A helical binder on this site has to satisfy several kinds of chemistry at once. The target, an SH2 domain-containing protein from Strongyloidea, presents hydrophobic side chains on its strands, charged groups around them, and loops with exposed backbone. Nonpolar surface needs to be covered without burying polar groups that have no partner.

Target sequence: MATYLSKNLPRPPKPKSRAAIVDWFKRDEWPRGTGQDPKTRMPAPWFHGIISRDQAEILLQDKPTGSFLVRVSERIWGYTVSYVVGDGTFKHFLVERIPEGYQFLGTNQVVHDQLFDLISYHETAPITAKGGEILKWSVGQMFRPPDYHDIVPDTAFPQMNRLVGRF

Starting binder, a 78-residue minibinder: QEEEELLSVMRSPRYRRRMQILFEFGDDDSIVEQFIELVEDEVERARRRGERGEEAADAELMLALLRRFRERQARRRQ

Folding the sequences together gives this model.
């Protein structure tokens, strides 16, 4: 059934390369505020760049239930919310960028204007009733340079570009 | 028969996108589980509200198709 069905449906649009994702984020997403805290206009405390599932799980290792981060997807035009569930394992939910905003993959139930709004909504509303987890604790950057350094303007993390003459 | 069930789901824009992504990424168990969990949640909400329209029927059908897909993929990985 799956092989037969896959031959008969058009493939969804997807990024062709890492460079395409970088160009898309710099041109389309960052200027509209994606990945930013709206109060500071700096990267949100949970925002991460184009990192793998394994890299995200290293960052989440030994963190309490509800610890989370948001990373730029390599597989769709969008993001992945990675978080710690009650049994100490991880879930990775895709968030798609559509013309209307941001939503968990393939649902029309709740579309948020900004990625930040989607994350804020789930600080108190579980992603699913069955899972029950909320996005409670941001997990931030562990290393320098930050993992978003190649997709966020240098002015957004001045430690790299302003170390000379600034301390 | 399965083709007609699929065509019925494909008329719904909200589920067409899920089917397309499932076919592209269906070998990733976490994506498949994400779809099933989200559609289960939609089906449960519709049942609690007593919804009986085409959307509710399409959600039930989509869930059944996703579960069959997951079972077949698990057998192939043996």
């Amino acid at each position: 059934m799956a092989t037969y069905l896959s031959k008969n449906l058009p493939r969804p649009p997807k990024p062709k390369s890492r460079a395409a994702i970088v160009d898309w984020f710099k041109r389309d997403e960052w200027p509209r505020g994606t990945g930013q805290d709206p109060k500071t206009r700096m990267p949100a405390p949970w925002f991460h760049g184009i990192i793998s599932r394994d890299q995200a799980e290293i960052l989440l290792q030994d963190k309490p239930t509800g610890s989370f981060l948001v990373r730029v997807s390599e597989r769709i035009w969008g993001y992945t919310v990675s978080y710690v569930v009650g049994d100490g394992t991880f879930k990775h939910f895709l968030v798609e960028r559509i013309p209307e905003g941001y939503q968990f993959l393939g649902t029309n139930q709740v579309v948020h204007d900004q990625l930040f709004d989607l994350i804020s909504y789930h600080e108190t509303a579980p992603i699913t009733a069955k899972g029950g987890e909320i996005l409670k604790w941001s997990v931030g950057q562990m290393f320098r340079p930050p993992d978003y350094h190649d997709i966020v303007p240098d002015t957004a993390f001045p430690q790299m570009n302003r170390l000379v003459g600034r301390f | 028969q399965e083709e007609e069930e699929l065509l019925s789901v494909m008329r719904s824009p909200r589920y067409r996108r899920r089917m397309q992504i499932l076919f592209e990424f269906g070998d990733d168990d976490s994506i498949v589980e994400q779809f099933i969990e989200l559609v289960e949640d939609e089906v449960e909400r519709a049942r609690r509200r007593g919804e009986r329209g085409e959307e509710a029927a399409d959600a039930e059908l989509m869930l059944a198709l996703l579960r069959r897909f997951r079972e077949r993929q698990a057998r192939r990985r043996q």

All the structures described here, and every gain, loss or neutral effect, are estimated by computation rather than measured.

The binder has four helices and engages the site mainly through the second and third. Its Ile21, Ile31 and Phe35 rest against the target's Leu94 and Leu105, while its Arg17, Glu24, Asp28 and Glu37 form salt bridges. Each variant is compared with the parent sequence, meaning the best design up to that point.

The first variant combines Phe23Ser and Glu40Ile, and the predicted effect is neutral. Phe23, in binder helix 2, lies against the target's Ser6, a contact that serine does not maintain. In helix 3, Glu40 only grazes the target's Lys130, and isoleucine finds no stable partner. Binder Leu38 picks up a contact with the target's Thr107. Neither original side chain seems essential, and the parent sequence is unchanged.

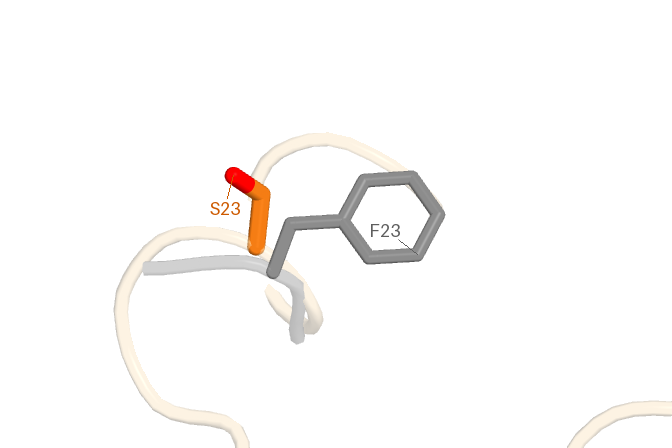
Phe23Ser, with the old binder overlaid on the new pose, the old side chain gray and the new one orange; target residues, blue in these close-ups, are too distant to appear here. The close-ups each come from a single predicted structure, whose polar contacts are dashed; the text counts only contacts that most of the models share.

Glu24Arg with Glu40Tyr is also computed to make little difference. Glu24, in helix 2, forms salt bridges with the target's Arg11 and Lys14. Arginine puts a positive charge beside both, yet still lies against them and Pro12, while Tyr40 merely brushes Lys130. The charge reversal may be tolerated because these flexible side chains can keep their charged tips apart. Neither mutation is retained.

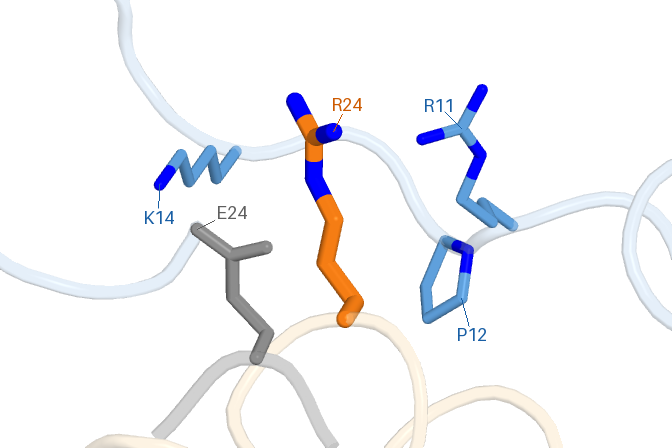
Glu24Arg beside the target's Arg11, Pro12 and Lys14.

For Glu37Arg with Glu40Phe, the predicted effect is negative. Glu37, in helix 3, pairs with the target's Lys91 and hydrogen-bonds to Thr128. Arginine loses these interactions and brings like charge close to Lys91, and Phe40 makes no lasting contact. Since the other replacements at position 40 appear tolerated, the reversal at 37 is the likelier cause, though it is not tested alone. The pair is discarded.

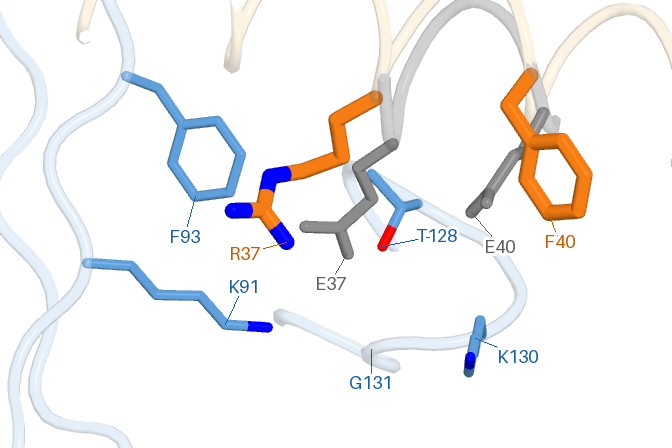
Glu37Arg and Glu40Phe, with the target's Lys91, Phe93, Thr128 and Lys130.

The combination of Asp28Leu and Asp41Asn is computed to be unfavorable. Asp28, in the loop between helices 2 and 3, forms salt bridges with the target's Arg53 and Arg75, whereas leucine can only lean against Arg75. In helix 3, Asp41 contacts the target's Thr128 and hydrogen-bonds to the backbone of Ala129, and asparagine keeps neither interaction. The binder also shifts on the target. Either lost carboxylate could be responsible, and both aspartates stay.

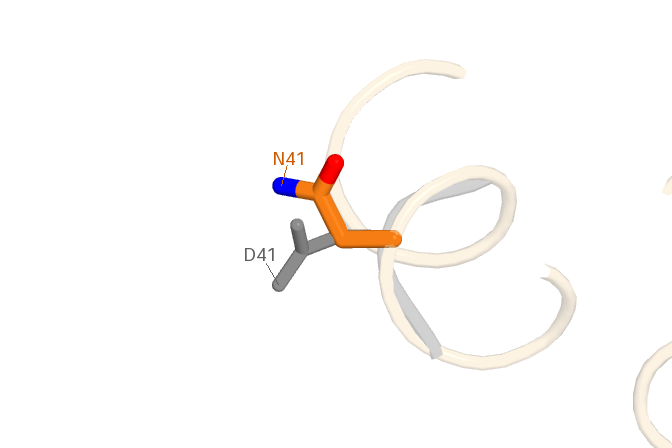
Asp41Asn, with the old binder overlaid on the new pose and no target residue near enough to show.

Leu6Met has no appreciable predicted effect. Leu6, in binder helix 1, touches the target's Leu5, and the more flexible methionine does not hold that contact. This peripheral interaction probably contributes little, and the mutation is not kept.

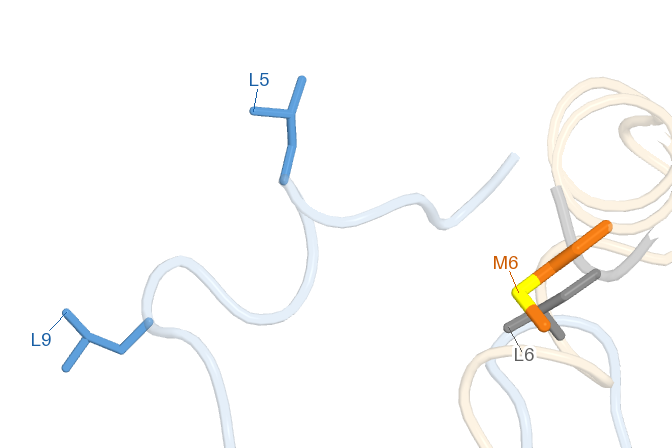
Leu6Met near the target's Leu5 and Leu9.

Phe23Arg is computed to be favorable. Like the earlier serine, arginine gives up the contact with the target's Ser6 and gains no stable one. Nearby, binder Gln20 and Ile21 settle against the target's Arg11, while Glu24 loses its salt bridge to Lys14. Removing the ring is not a sufficient explanation, since the serine variant was neutral, and the contacts leave the cause unclear. This variant becomes the parent sequence.

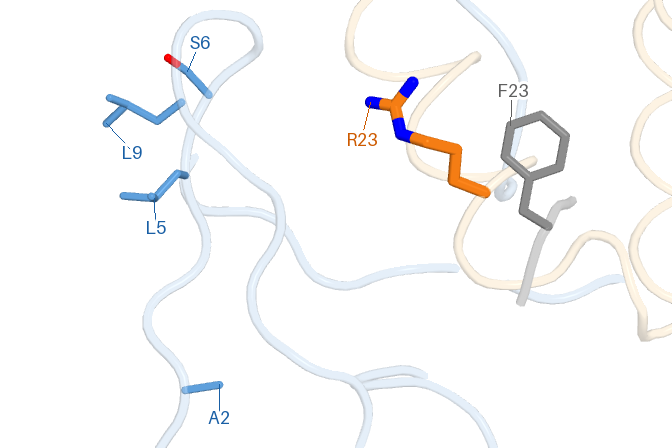
Phe23Arg with the target's Ala2, Leu5, Ser6 and Leu9.

With Leu38Tyr and Glu42His, both in helix 3, the predicted effect is strongly negative. Leu38 sits against the target's Phe93, Phe104 and Thr107, and tyrosine keeps the latter two but loses Phe93. Histidine gives up the faint contact of Glu42 with the target's Asn108. The binder moves, and helix 2 loses contacts with the target's Arg11. A rigid ring at 38 may fit poorly here, although the histidine could share the blame. Both mutations are dropped.

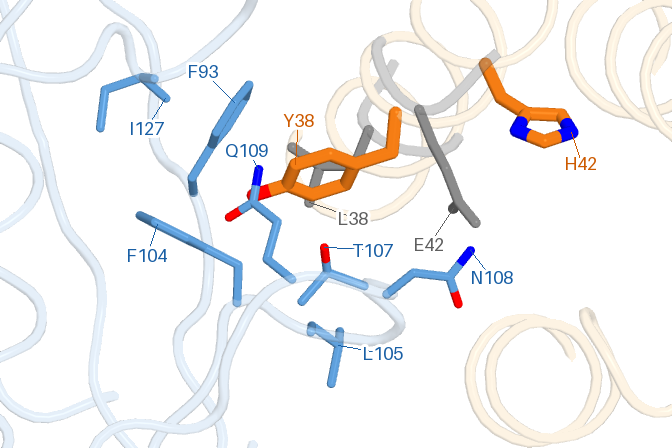
Leu38Tyr and Glu42His among the target's Phe93, Phe104, Thr107 and Asn108.

Arg18Leu together with Phe35Leu has a positive predicted effect. In the parent sequence, Arg18 of helix 2 hydrogen-bonds to the backbone of the target's Gly106 and contacts Asn108. Leu18 scarcely reaches Gly106, but binder Arg14, one turn away, takes over both interactions. In helix 3, Phe35 lies over Gly106 in this parent, whereas Leu35 meets the target's Leu105. Helix 2 also loses contacts with Arg11. The leucine pairing and the replacement hydrogen bond plausibly help, but the mutations cannot be credited separately. Both are carried forward.

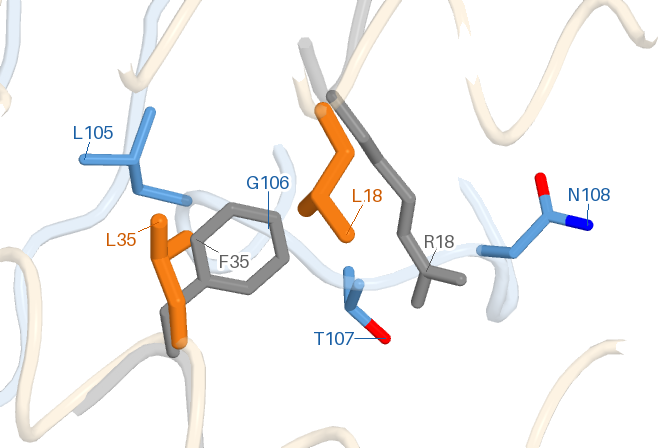
Arg18Leu and Phe35Leu along the target's Leu105, Gly106, Thr107 and Asn108.

The predicted effect of Phe25His with Asp41Ala is negative. Phe25, in helix 2, rests on the target's Lys14 and Ile76, and the more polar histidine retains only Lys14. Alanine at 41 still touches Thr128 but cannot hydrogen-bond to the Ala129 backbone, and binder Arg45 loses its contact with Ala129 as well. Both a hydrophobic and a polar interaction disappear, and either may matter. The parent sequence stands.

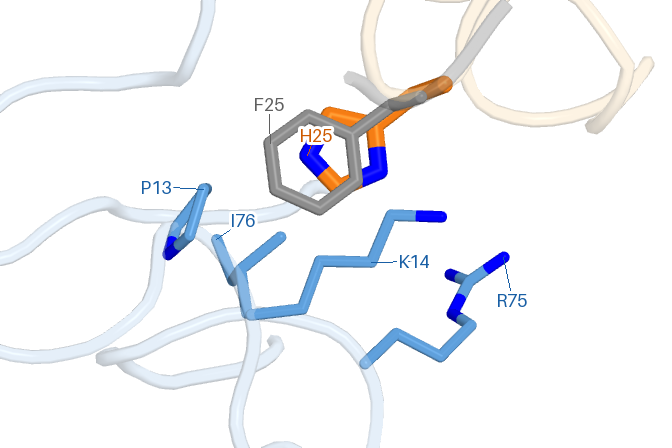
Phe25His with the target's Pro13, Lys14, Arg75 and Ile76.

Phe25Leu paired with Asp29Pro is computed to be unfavorable too. Leucine preserves the contacts with the target's Lys14 and Ile76, and position 29, at the start of helix 3, has no stable partner before or after. Farther along, binder Gln34 loses its hydrogen bond to the backbone of the target's Leu105. Leucine may cover less surface than phenylalanine, or proline may alter the start of the helix; the direct contacts do not settle the question. Neither is adopted.

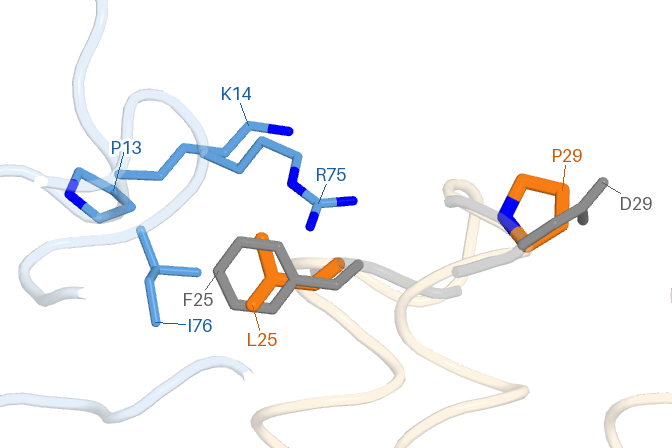
Phe25Leu and Asp29Pro, with the target's Pro13, Lys14, Arg75 and Ile76.

Arg17Tyr and Gln34Trp together give a negative predicted effect. In helix 2, tyrosine exchanges the salt bridge of Arg17 with the target's Glu96 for hydrogen bonds to Glu96 and Arg11. Gln34, in helix 3, lies against the target's Phe93 and Leu94 and hydrogen-bonds to the backbone of Leu94 and Leu105. Tryptophan reaches Phe104, Ile127 and Thr128 and keeps the Leu105 bond, but loses Leu94. The binder shifts, and its Arg14 releases Gly106 and Asn108. Broader contact apparently fails to repay the loss of well-matched polar interactions, and the variant is set aside.

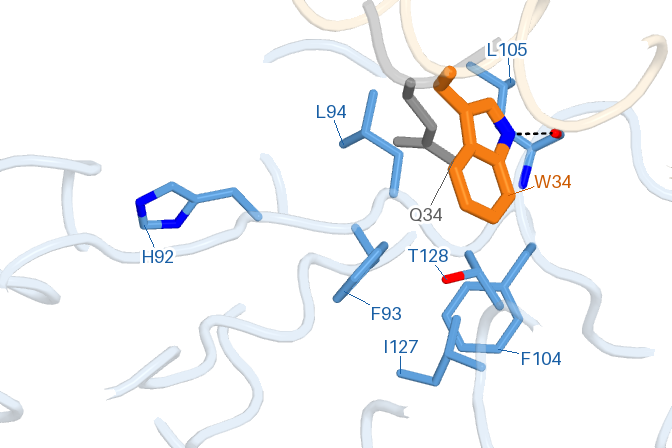
Gln34Trp among the target's Phe93, Leu94, Phe104, Leu105, Ile127 and Thr128.

Ile21Tyr with Val39Ala is computed to be favorable. Ile21, in helix 2, contacts just the target's Leu105. Tyrosine keeps that contact, extends over Gly106 and Thr107, and hydrogen-bonds to Glu96, Gln103 and the Gly106 backbone. A ring with a polar tip suits this meeting of hydrophobic surface and hydrogen-bonding groups. Binder Glu42 also gains a hydrogen bond to the target's Asn108, while Arg14 loses its bond to Gly106. Position 39 has no stable contact either way, so tyrosine is the likelier contributor, although it is not isolated. Both mutations enter the parent sequence.

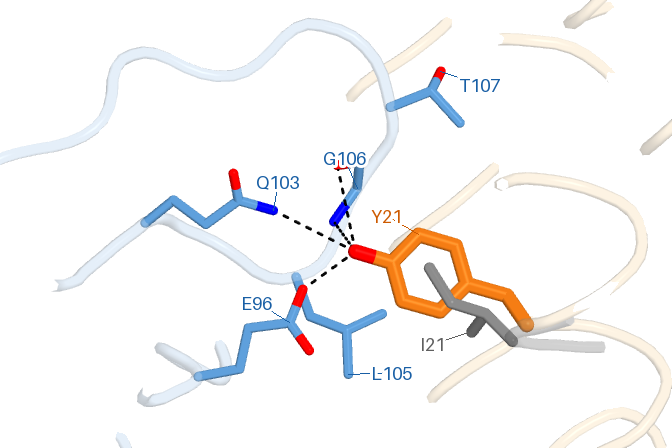
Ile21Tyr with the target's Glu96, Gln103, Leu105, Gly106 and Thr107.

For Leu38Ser with Glu55Trp, the predicted effect is negative. Leu38 now only skims the target's Phe93, Phe104, Leu105 and Gln109. Serine instead hydrogen-bonds to the backbone of Gly106 and Thr107, while binder Arg45 loses its bond to the target's Pro126. Position 55, in helix 4, has no stable target contact with either residue. Together with the tyrosine variant, this suggests that a medium-sized nonpolar side chain suits position 38, though each test includes a second mutation. The parent sequence is kept.

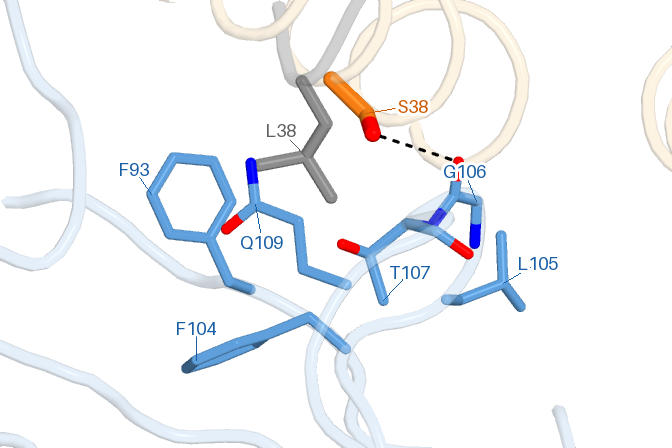
Leu38Ser with the target's Phe93, Phe104, Gly106 and Thr107.

Gln34Leu with Arg45Leu is computed to be highly unfavorable. In the parent sequence, both helix 3 residues hydrogen-bond to target backbone, Gln34 at Leu94 and Leu105 and Arg45 at Pro126 and Ile127. A leucine side chain can form none of these bonds. No reliable binding arrangement is predicted, so the new contacts are unknown, but the lost bonds may be what holds the helix in register. The variant is rejected.

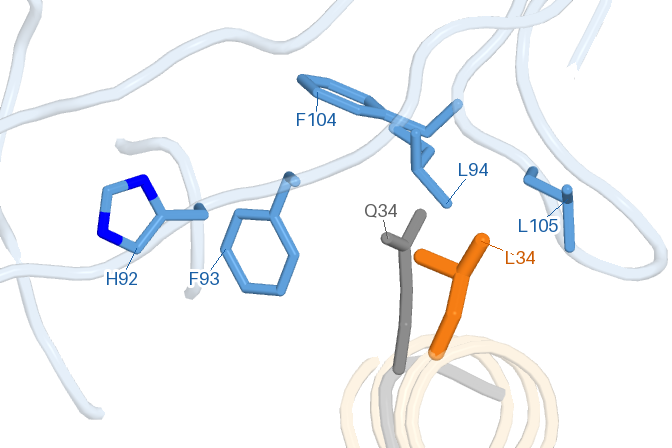
Gln34Leu overlaid on the parent's pose, with the target's Phe93, Leu94, Phe104 and Leu105.

Ile31Leu has a negative predicted effect. Ile31, early in helix 3, touches the target's Leu94 and Leu105, whereas leucine retains only Leu94. Binder Leu38 gains contact with Phe104 and Gln109, evidently without compensating. Because the two residues are isomers, the difference probably lies in shape, with isoleucine's branching better placed to reach both leucines. Isoleucine stays.

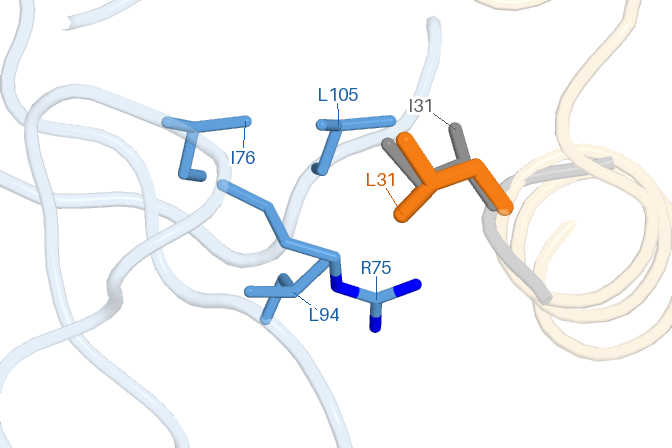
Ile31Leu near the target's Arg75, Ile76, Leu94 and Leu105.

The best design overall carries Arg18Leu, Ile21Tyr, Phe23Arg, Phe35Leu and Val39Ala. It is computed to be far more favorable than the starting binder, and its interface is predicted with confidence.

Final sequence: QEEEELLSVMRSPRYRRLMQYLREFGDDDSIVEQLIELAEDEVERARRRGERGEEAADAELMLALLRRFRERQARRRQ

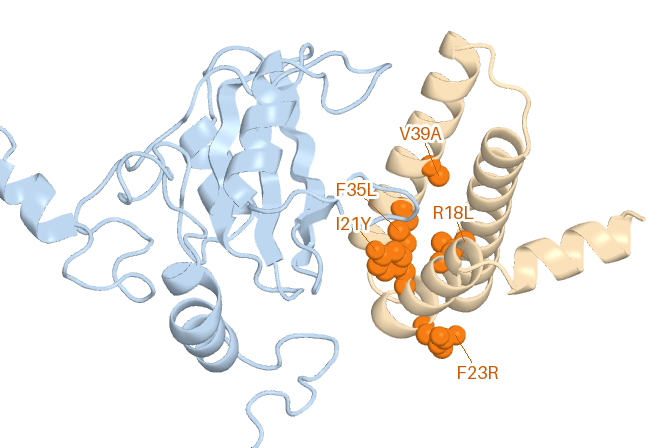
The final complex, with the target pale blue, the binder pale orange, and side chains that differ from the start shown as orange spheres.

For this target, the predictions favor a closely fitted hydrophobic center: binder Ile31 and Leu35 against the target's Leu105, with Ile31 also reaching Leu94, and tyrosine at 21 covering Leu105 while bonding to Glu96 and Gln103. Phenylalanine at 25, against the target's Ile76, and leucine at 38 appear worth keeping.

Around that center, the predictions favor side chains that bond to exposed target backbone, namely binder Gln34, Asp41 and Arg45. They also favor complementary charges, with binder Arg17, Asp28 and Glu37 facing the target's Glu96, Arg75 and Lys91, respectively. Binder positions 6, 24 and 40 seem more permissive, and arginine is preferred at 23 for no evident reason. Bearing in mind that most mutations are tested in pairs, the changes to avoid are positive charge beside the target's Lys91, leucine at 31, bulky rings at 34 or 38, and nonpolar replacements for the residues that hydrogen-bond to the target's backbone along helix 3.